The chemical problem at this site on L-rhamnose mutarotase from Actinomycetes was how to hold a largely polar surface. Its helices, short stretch of strand and loops carry many acidic and other water-loving groups, and a binder has to compensate for whatever water it strips from them.

The target sequence was: MRVALHSVLKEGQESGYEREHATVPADLLESLGRAGITNWRIWRSGRHLFHLVDCEDFAATMAALDEDPVNHRWQEFIGAYVDHFETTAGSPVEGSAQMALGEVWELRAQAAQAGGDAG

The starting design, a 73-residue minibinder, was: SNEERIAYLEELLAILRRAIAETIFQINQLSRSPEGKTPEGKAEIERLHRIQRRLYRKKIKAYDELEAARAAQ

A model of the two together, with the target as the first chain:
């Protein structure tokens, strides 16, 4: 599956965030792979970060990272740069699965529906 | 006993997970509100960030202790 996230940086932390993501720790890369992440891309516009995460099961991935000491240390560290993640939750929700953005439209899904009637 | 210690640490971690989720929610709500744009709101957001970082440090310590306790079984 592919998941979109939106996070917001603290004022003045844009360059530091980019520096820390130029090369992340090798143990973090291993943890992300163990959690089922197959790719992760991040774009920045001002203080706004847009993420695209490829994984099998985002809720299971976030639950695994929540229990991973390598991720705990990374979250404590990177918290100096990140103000928050946008969430769709109306109340406190355990885990990070609520941070997934709602998909509005996907070209391939629409094209597949048009082609599916041919079968 | 070691079993009681493991159960304690597992419960502590659950409490920390919920507390972190609460700080994520509060920071998000305040940052998106008009109140969050005021000097007072920005100061409160910074206070919540300090709490969240402290919670993560406690979580790191608790997981280290839990791993050690499980290895001793």

Every structure and every effect on binding described here was predicted by computation, not measured. Each design was made from the best one so far, the template, and compared with it. The first template was the starting sequence, which could not be placed on the target with any confidence.

S31G was predicted to be highly favorable for binding. The binder now took up a defined position, with the backbone of Gly31, in its first helix, hydrogen-bonded to His84 on the target's strand. Glycine has no side chain, so I infer that it let the helix approach the strand more comfortably than serine did. This design became the template.

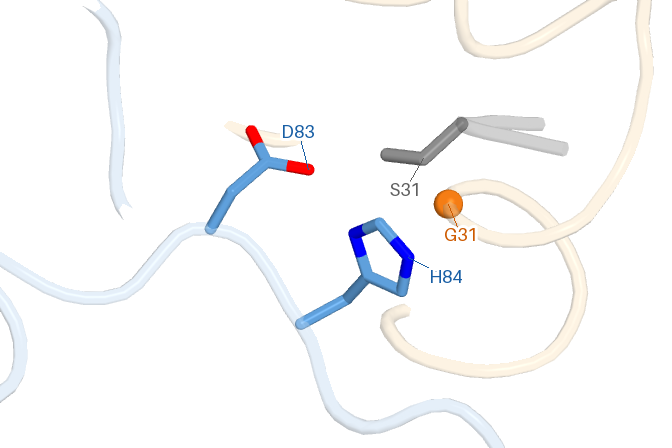
The S31G substitution beside target Asp83 and His84, with the old side chain in gray, the new residue in orange and the target's residues in blue. In every panel, a dashed line is a polar contact in that particular model; the discussion ignores those that don't recur across predictions.

What E22M did to predicted binding was weaken it. Glu22, in the binder's first helix, had rested against target Pro92, and methionine did the same. A nonpolar side chain might seem the more natural partner for a proline ring, and the contacts did not explain the loss. Glu22 stayed.

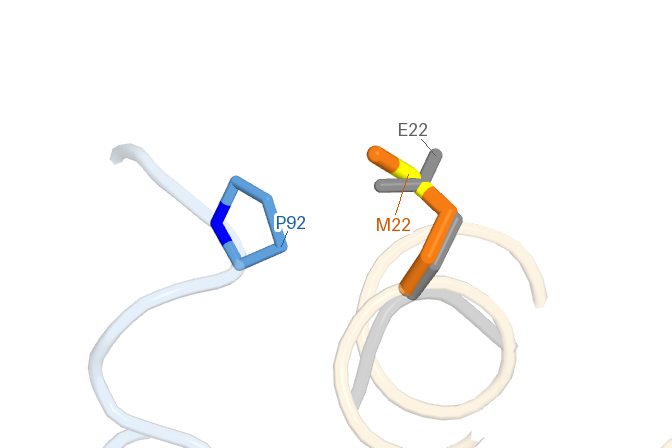
The E22M substitution beside target Pro92.

Introducing I24F+K59S greatly increased the binder's predicted affinity. In the first helix, Ile24 had touched only target Gln98, whereas Phe24 lay against Phe85, Ser96 and Gln98, plausibly because the broader ring covered more surface and found an aromatic partner. In the second helix, Lys59 had leaned on target His72 and hydrogen-bonded to the backbone of Asp66; Ser59 instead bonded directly to His72. Some packing was given up elsewhere, between binder Asn28, Ile45 and Tyr63 and target Thr87, Asp83 and Glu67, respectively. Neither substitution could be credited alone, and both joined Gly31 in the new template.

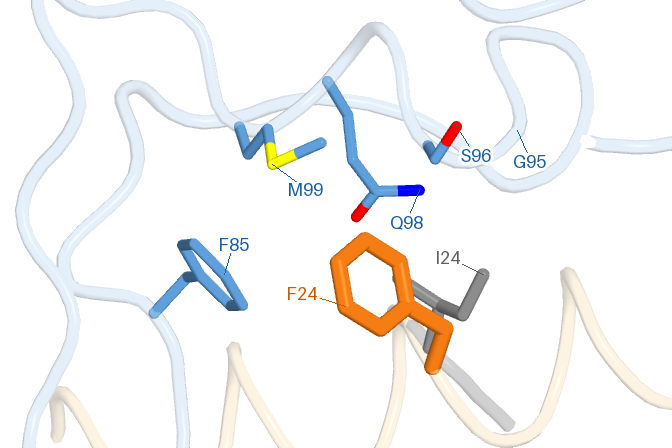
The I24F substitution among target Phe85, Gly95, Ser96, Gln98 and Met99.

Against the target, the I27Q+R53M form was computed to perform far worse than the template. Ile27 of the first helix had lain against target His84, and Arg53 of the second against target Glu76; with both replaced, the binder had no reliable placement. Making a packing residue polar and removing a positive charge beside a glutamate were both plausible costs, but this design could not separate them. Neither substitution was kept.

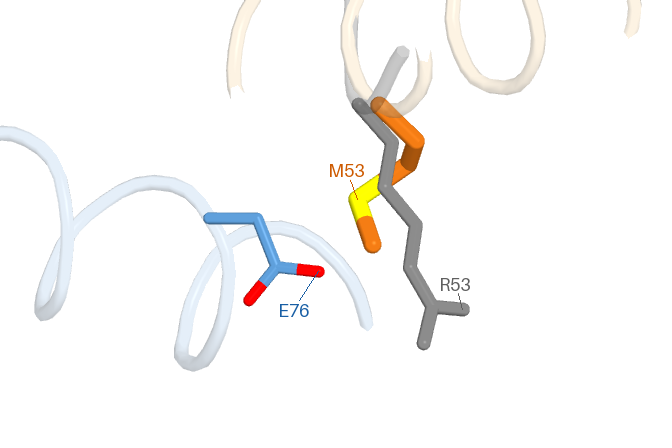
The R53M substitution near target Glu76, with the variant laid onto the template's pose.

With H49Y+Y56S, the binder was expected to bind much more poorly. Both positions lay in the second helix. His49 had touched target Lys10 and hydrogen-bonded to the backbone of Val82 and Asp83, while Tyr56 had spread over target His72, Gln75 and Glu76. No convincing complex emerged, and the pair was dropped. Tyrosine may have misfitted the histidine's site, serine may have been too small to cover the target helix, or both.

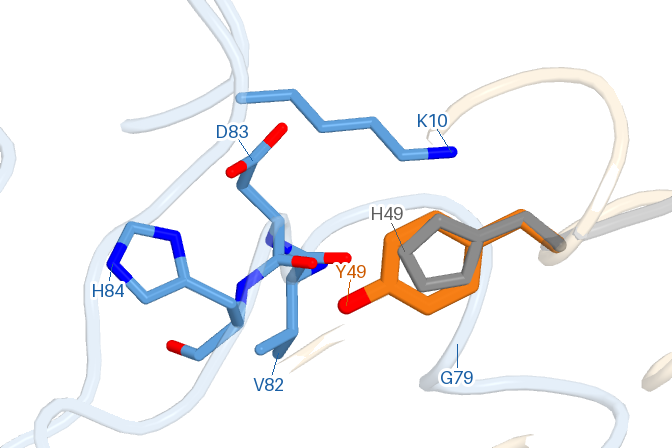
The H49Y substitution, overlaid on the template's pose, near target Lys10, Val82, Asp83 and His84.

For H49W, the prediction was binding much weakened relative to the template. Tryptophan preserved the hydrogen bonds to the backbone of target Val82 and Asp83, but leaned on Gly79 and Val82 instead of Lys10. Farther off, binder Phe24 exchanged target Ser96 for Met99, binder Phe25 lost Gln98, and binder Ile45 and Tyr63 regained their packing against Asp83 and Glu67. My reading is that the larger ring shifted the whole binder, so keeping the hydrogen bonds was not enough. His49 was retained.

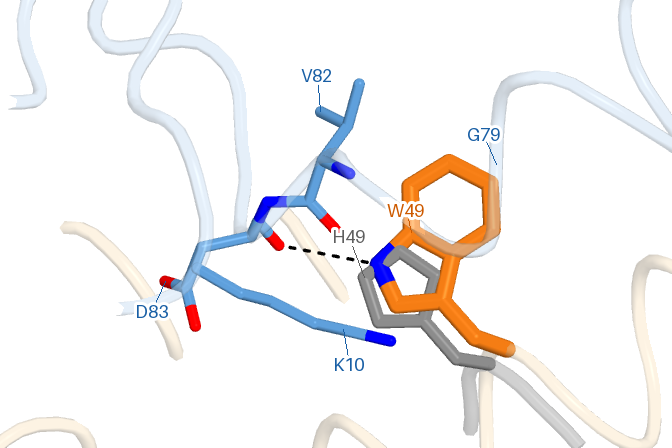
The H49W substitution with target Lys10, Gly79, Val82 and Asp83.

A21R+G31S was modelled as unfavorable for binding. Ala21, in the first helix, had only grazed target Pro92, Gly95 and Gln98, and arginine was similarly peripheral, brushing Asp66, Pro92 and Gly95. Ser31 touched target His84 and hydrogen-bonded to Asp83, but the glycine's backbone bond to His84 was gone. Binder His49 gained packing against Asp83, while binder Phe24 and Phe25 both left Gln98, Phe24 also trading Ser96 for Met99. Given the earlier gain from glycine, serine was the likelier culprit. The template stood.

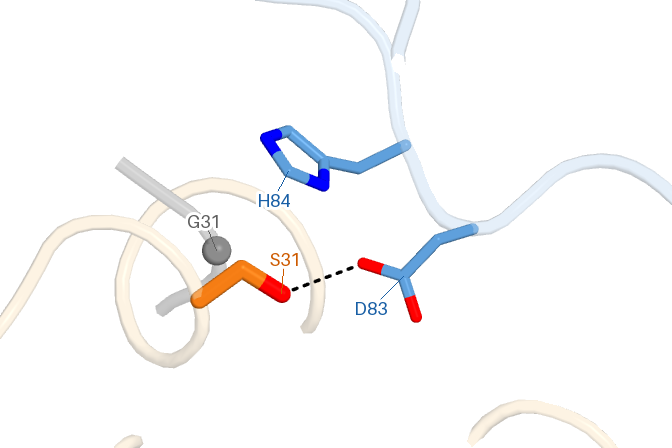
The G31S substitution of the A21R+G31S design, beside target Asp83 and His84.

The effect of G31S alone was to weaken predicted binding sharply. Serine again replaced the backbone bond to target His84 with simple packing and a hydrogen bond to Asp83. Binder Arg32 gained a salt bridge to target Glu86, and binder His49 settled against Asp83 but lost its bond to the Val82 backbone. The binder's Phe24 and Phe25 lost target Ser96 and Gln98, respectively. Even a small side chain here seemed to unseat the helix, at a cost the new polar contacts did not repay. The milder loss in the previous design suggested that Arg21 had partly compensated, though its contacts did not show how. Gly31 stayed.

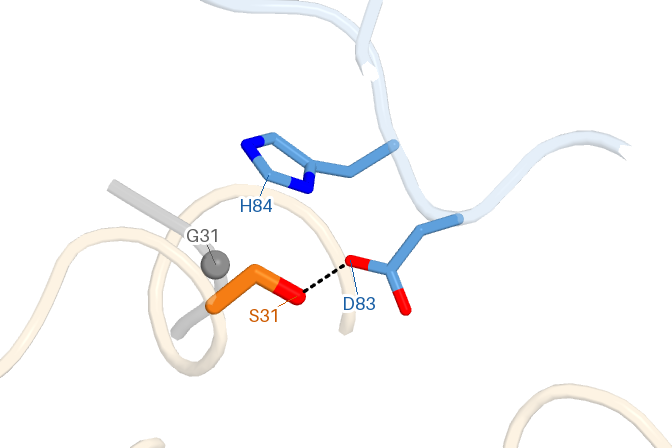
The G31S substitution on its own, beside target Asp83 and His84.

Introducing R32L greatly decreased the computed affinity. Arg32 had reached from the first helix to the target loop that follows the strand, hydrogen-bonding to the backbone of Thr87 and Thr88 and to the Thr87 side chain. Leucine's side chain cannot make such bonds, which probably explains why the binder no longer docked in a defined way. Arginine was kept.

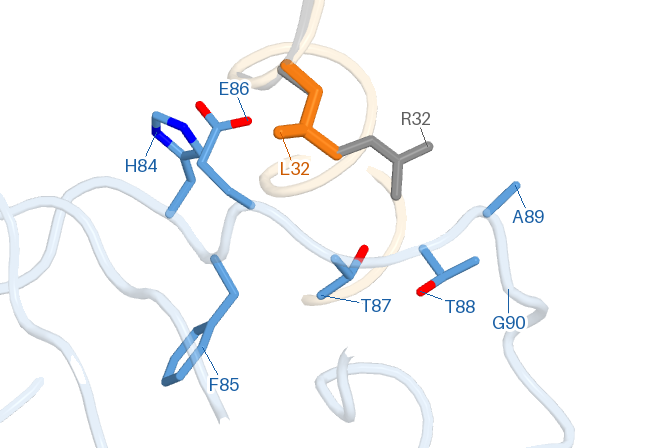
The R32L substitution, placed on the template's pose, along the target segment from His84 to Gly90.

The R17F+N28V form fell far below the template in predicted binding. In the first helix, Arg17 had lain against target Glu67, and Asn28 had both touched target Phe85 and hydrogen-bonded to its backbone. The variant had no trustworthy pose and was discarded. It lacked a positive charge beside an acid as well as an amide suited to the strand's backbone, and either loss could have mattered.

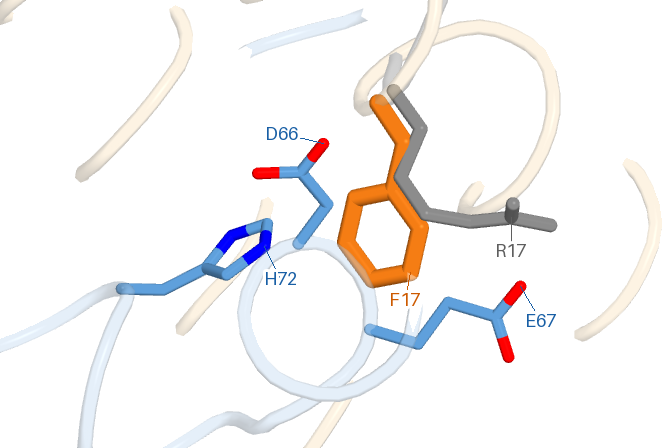
The R17F substitution, laid onto the template's pose, near target Asp66, Glu67 and His72.

With F25H in place, the binder was expected to bind less well. Phe25, in the first helix, had covered target Gly90, Ser91, Pro92 and Gln98, whereas histidine only skimmed Glu94 and Gln98. Binder Phe24 also lost Ser96 and Gln98, and the salt bridge from binder Asp64 to target Arg73 disappeared. A smaller, more polar ring was presumably a poorer match for the proline and its loop, and Phe25 remained.

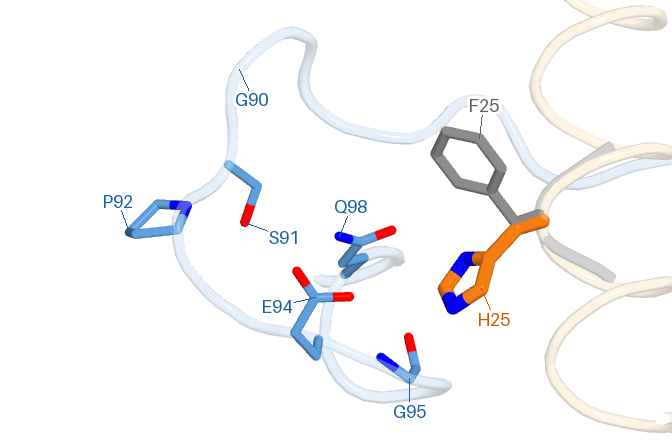
The F25H substitution with target Gly90, Ser91, Pro92, Glu94 and Gln98.

For R17Y, the computed verdict was much weaker binding than the template's. The arginine's contact with target Glu67 gave way to a complex too uncertain to interpret. An aromatic residue at binder position 17 was therefore damaging even with Asn28 intact. Both designs with a ring there were consistent with a preference for a flexible, positive side chain near the target's acidic Asp66 and Glu67. Arg17 was retained.

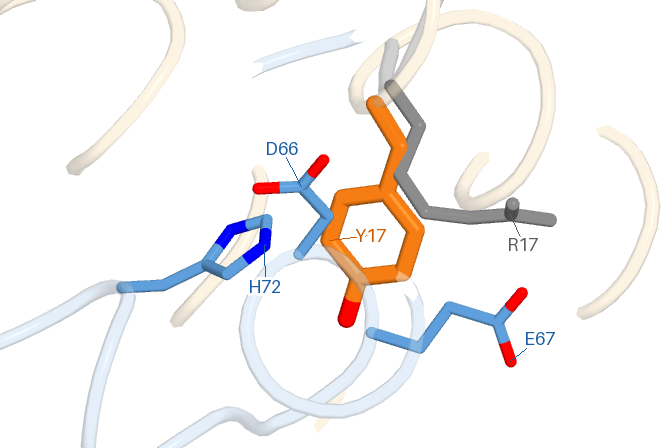
The R17Y substitution, overlaid on the template's pose, near target Asp66, Glu67 and His72.

G31D was predicted to be strongly unfavorable for binding. Where glycine had bonded through its backbone to target His84, aspartate left the binder without a dependable position. As with serine, lack of room was the simplest explanation, perhaps compounded by repulsion from target Asp83 and Glu86. The template was unchanged.

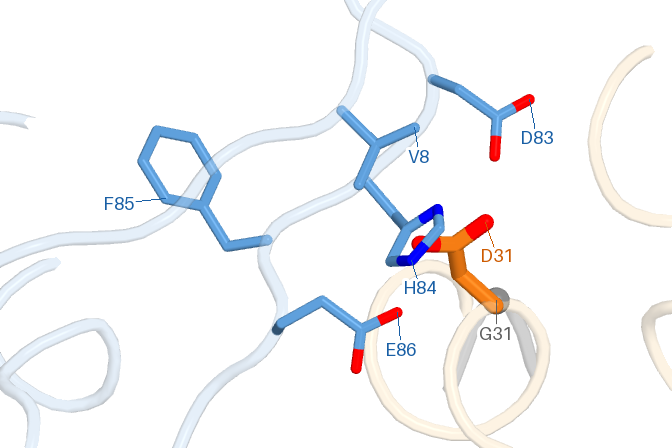
The G31D substitution, placed on the template's pose, near target Val8, Asp83, His84, Phe85 and Glu86.

What Y56F did to modelled binding was reduce it. Phenylalanine lay against the same target residues as tyrosine, His72, Gln75 and Glu76, yet on the binder's other helix Phe24 lost target Ser96 and Gln98, and Phe25 lost Gln98. The hydroxyl may have suited these polar surroundings, but the local contacts gave no direct reason for the result. Tyr56 stayed.

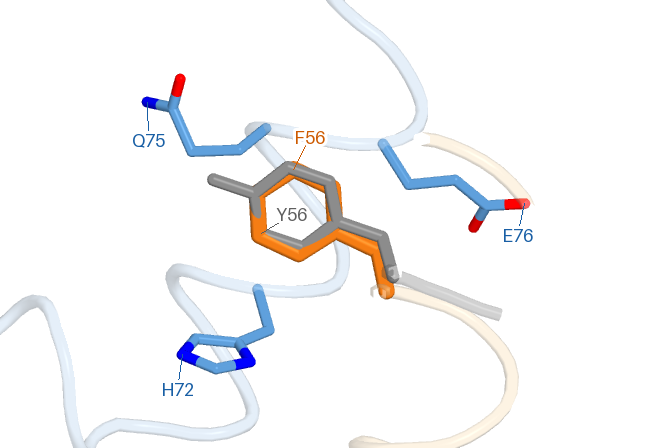
The Y56F substitution against target His72, Gln75 and Glu76.

Against the target, the F25L+R32M form was predicted to do far worse than the template. Leu25 made no persistent contact where phenylalanine had covered the loop around target Pro92. Met32 touched target Glu86 and Thr87 but lacked the arginine's hydrogen bonds. Binder Phe24 also lost Gln98, and binder Gly31 its bond to His84. Both substitutions removed interactions, so the blame could not be apportioned, and neither was carried forward.

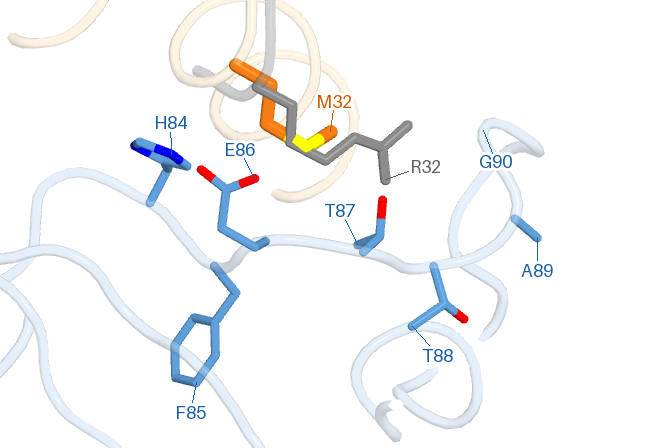
The R32M substitution along the target segment from His84 to Gly90.

With R32D, the binder was expected to bind far more weakly. Arginine had hydrogen-bonded to target Thr87 and Thr88, whereas the aspartate variant could not be placed with confidence, and it was set aside. Like leucine and methionine, aspartate has no side-chain donor for that loop, which was probably the shared defect; it also brought a negative charge near target Glu86.

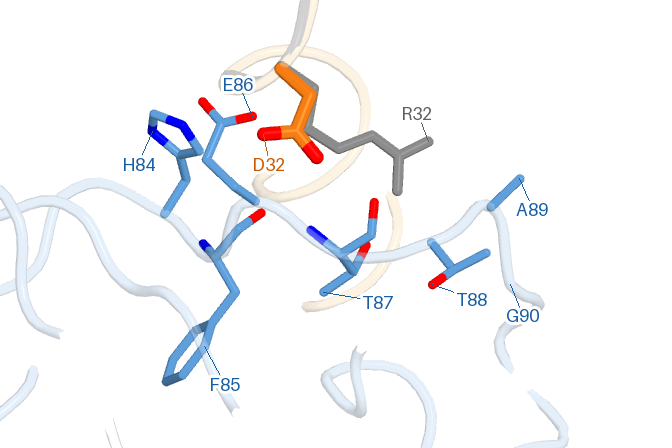
The R32D substitution, laid onto the template's pose, near target Glu86, Thr87 and Thr88.

The best design overall carried S31G+I24F+K59S. It was predicted to bind far better than the start, through a confidently modelled interface.

Its sequence was: SNEERIAYLEELLAILRRAIAETFFQINQLGRSPEGKTPEGKAEIERLHRIQRRLYRKSIKAYDELEAARAAQ

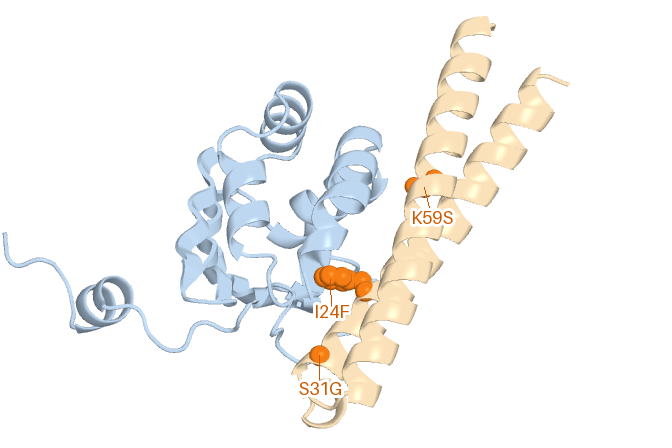
The whole final complex, with the target in pale blue, the binder in pale orange and the side chains that differ from the start as orange spheres.

In the first helix, the predictions favored glycine at 31, close against target His84, and a long hydrogen-bond donor, arginine, at 32 for target Thr87 and Thr88. They favored phenylalanine at 25 over the target's Pro92 loop, arginine at 17 beside target Glu67, and glutamate over methionine at 22. In the second helix, they favored histidine at 49 for target Lys10 and the backbone of Val82 and Asp83, and tyrosine at 56 across target His72, Gln75 and Glu76. An aromatic ring at 24 against target Phe85 and a small hydroxyl at 59 for target His72 were supported only as a pair, and binder Ile27, Asn28 and Arg53 made contacts that were never tested singly. The things to avoid, on these predictions, were a side chain at 31, nonpolar or acidic residues at 32, aromatic rings at 17, larger rings at 49, and smaller substitutes for the rings at 25 and 56.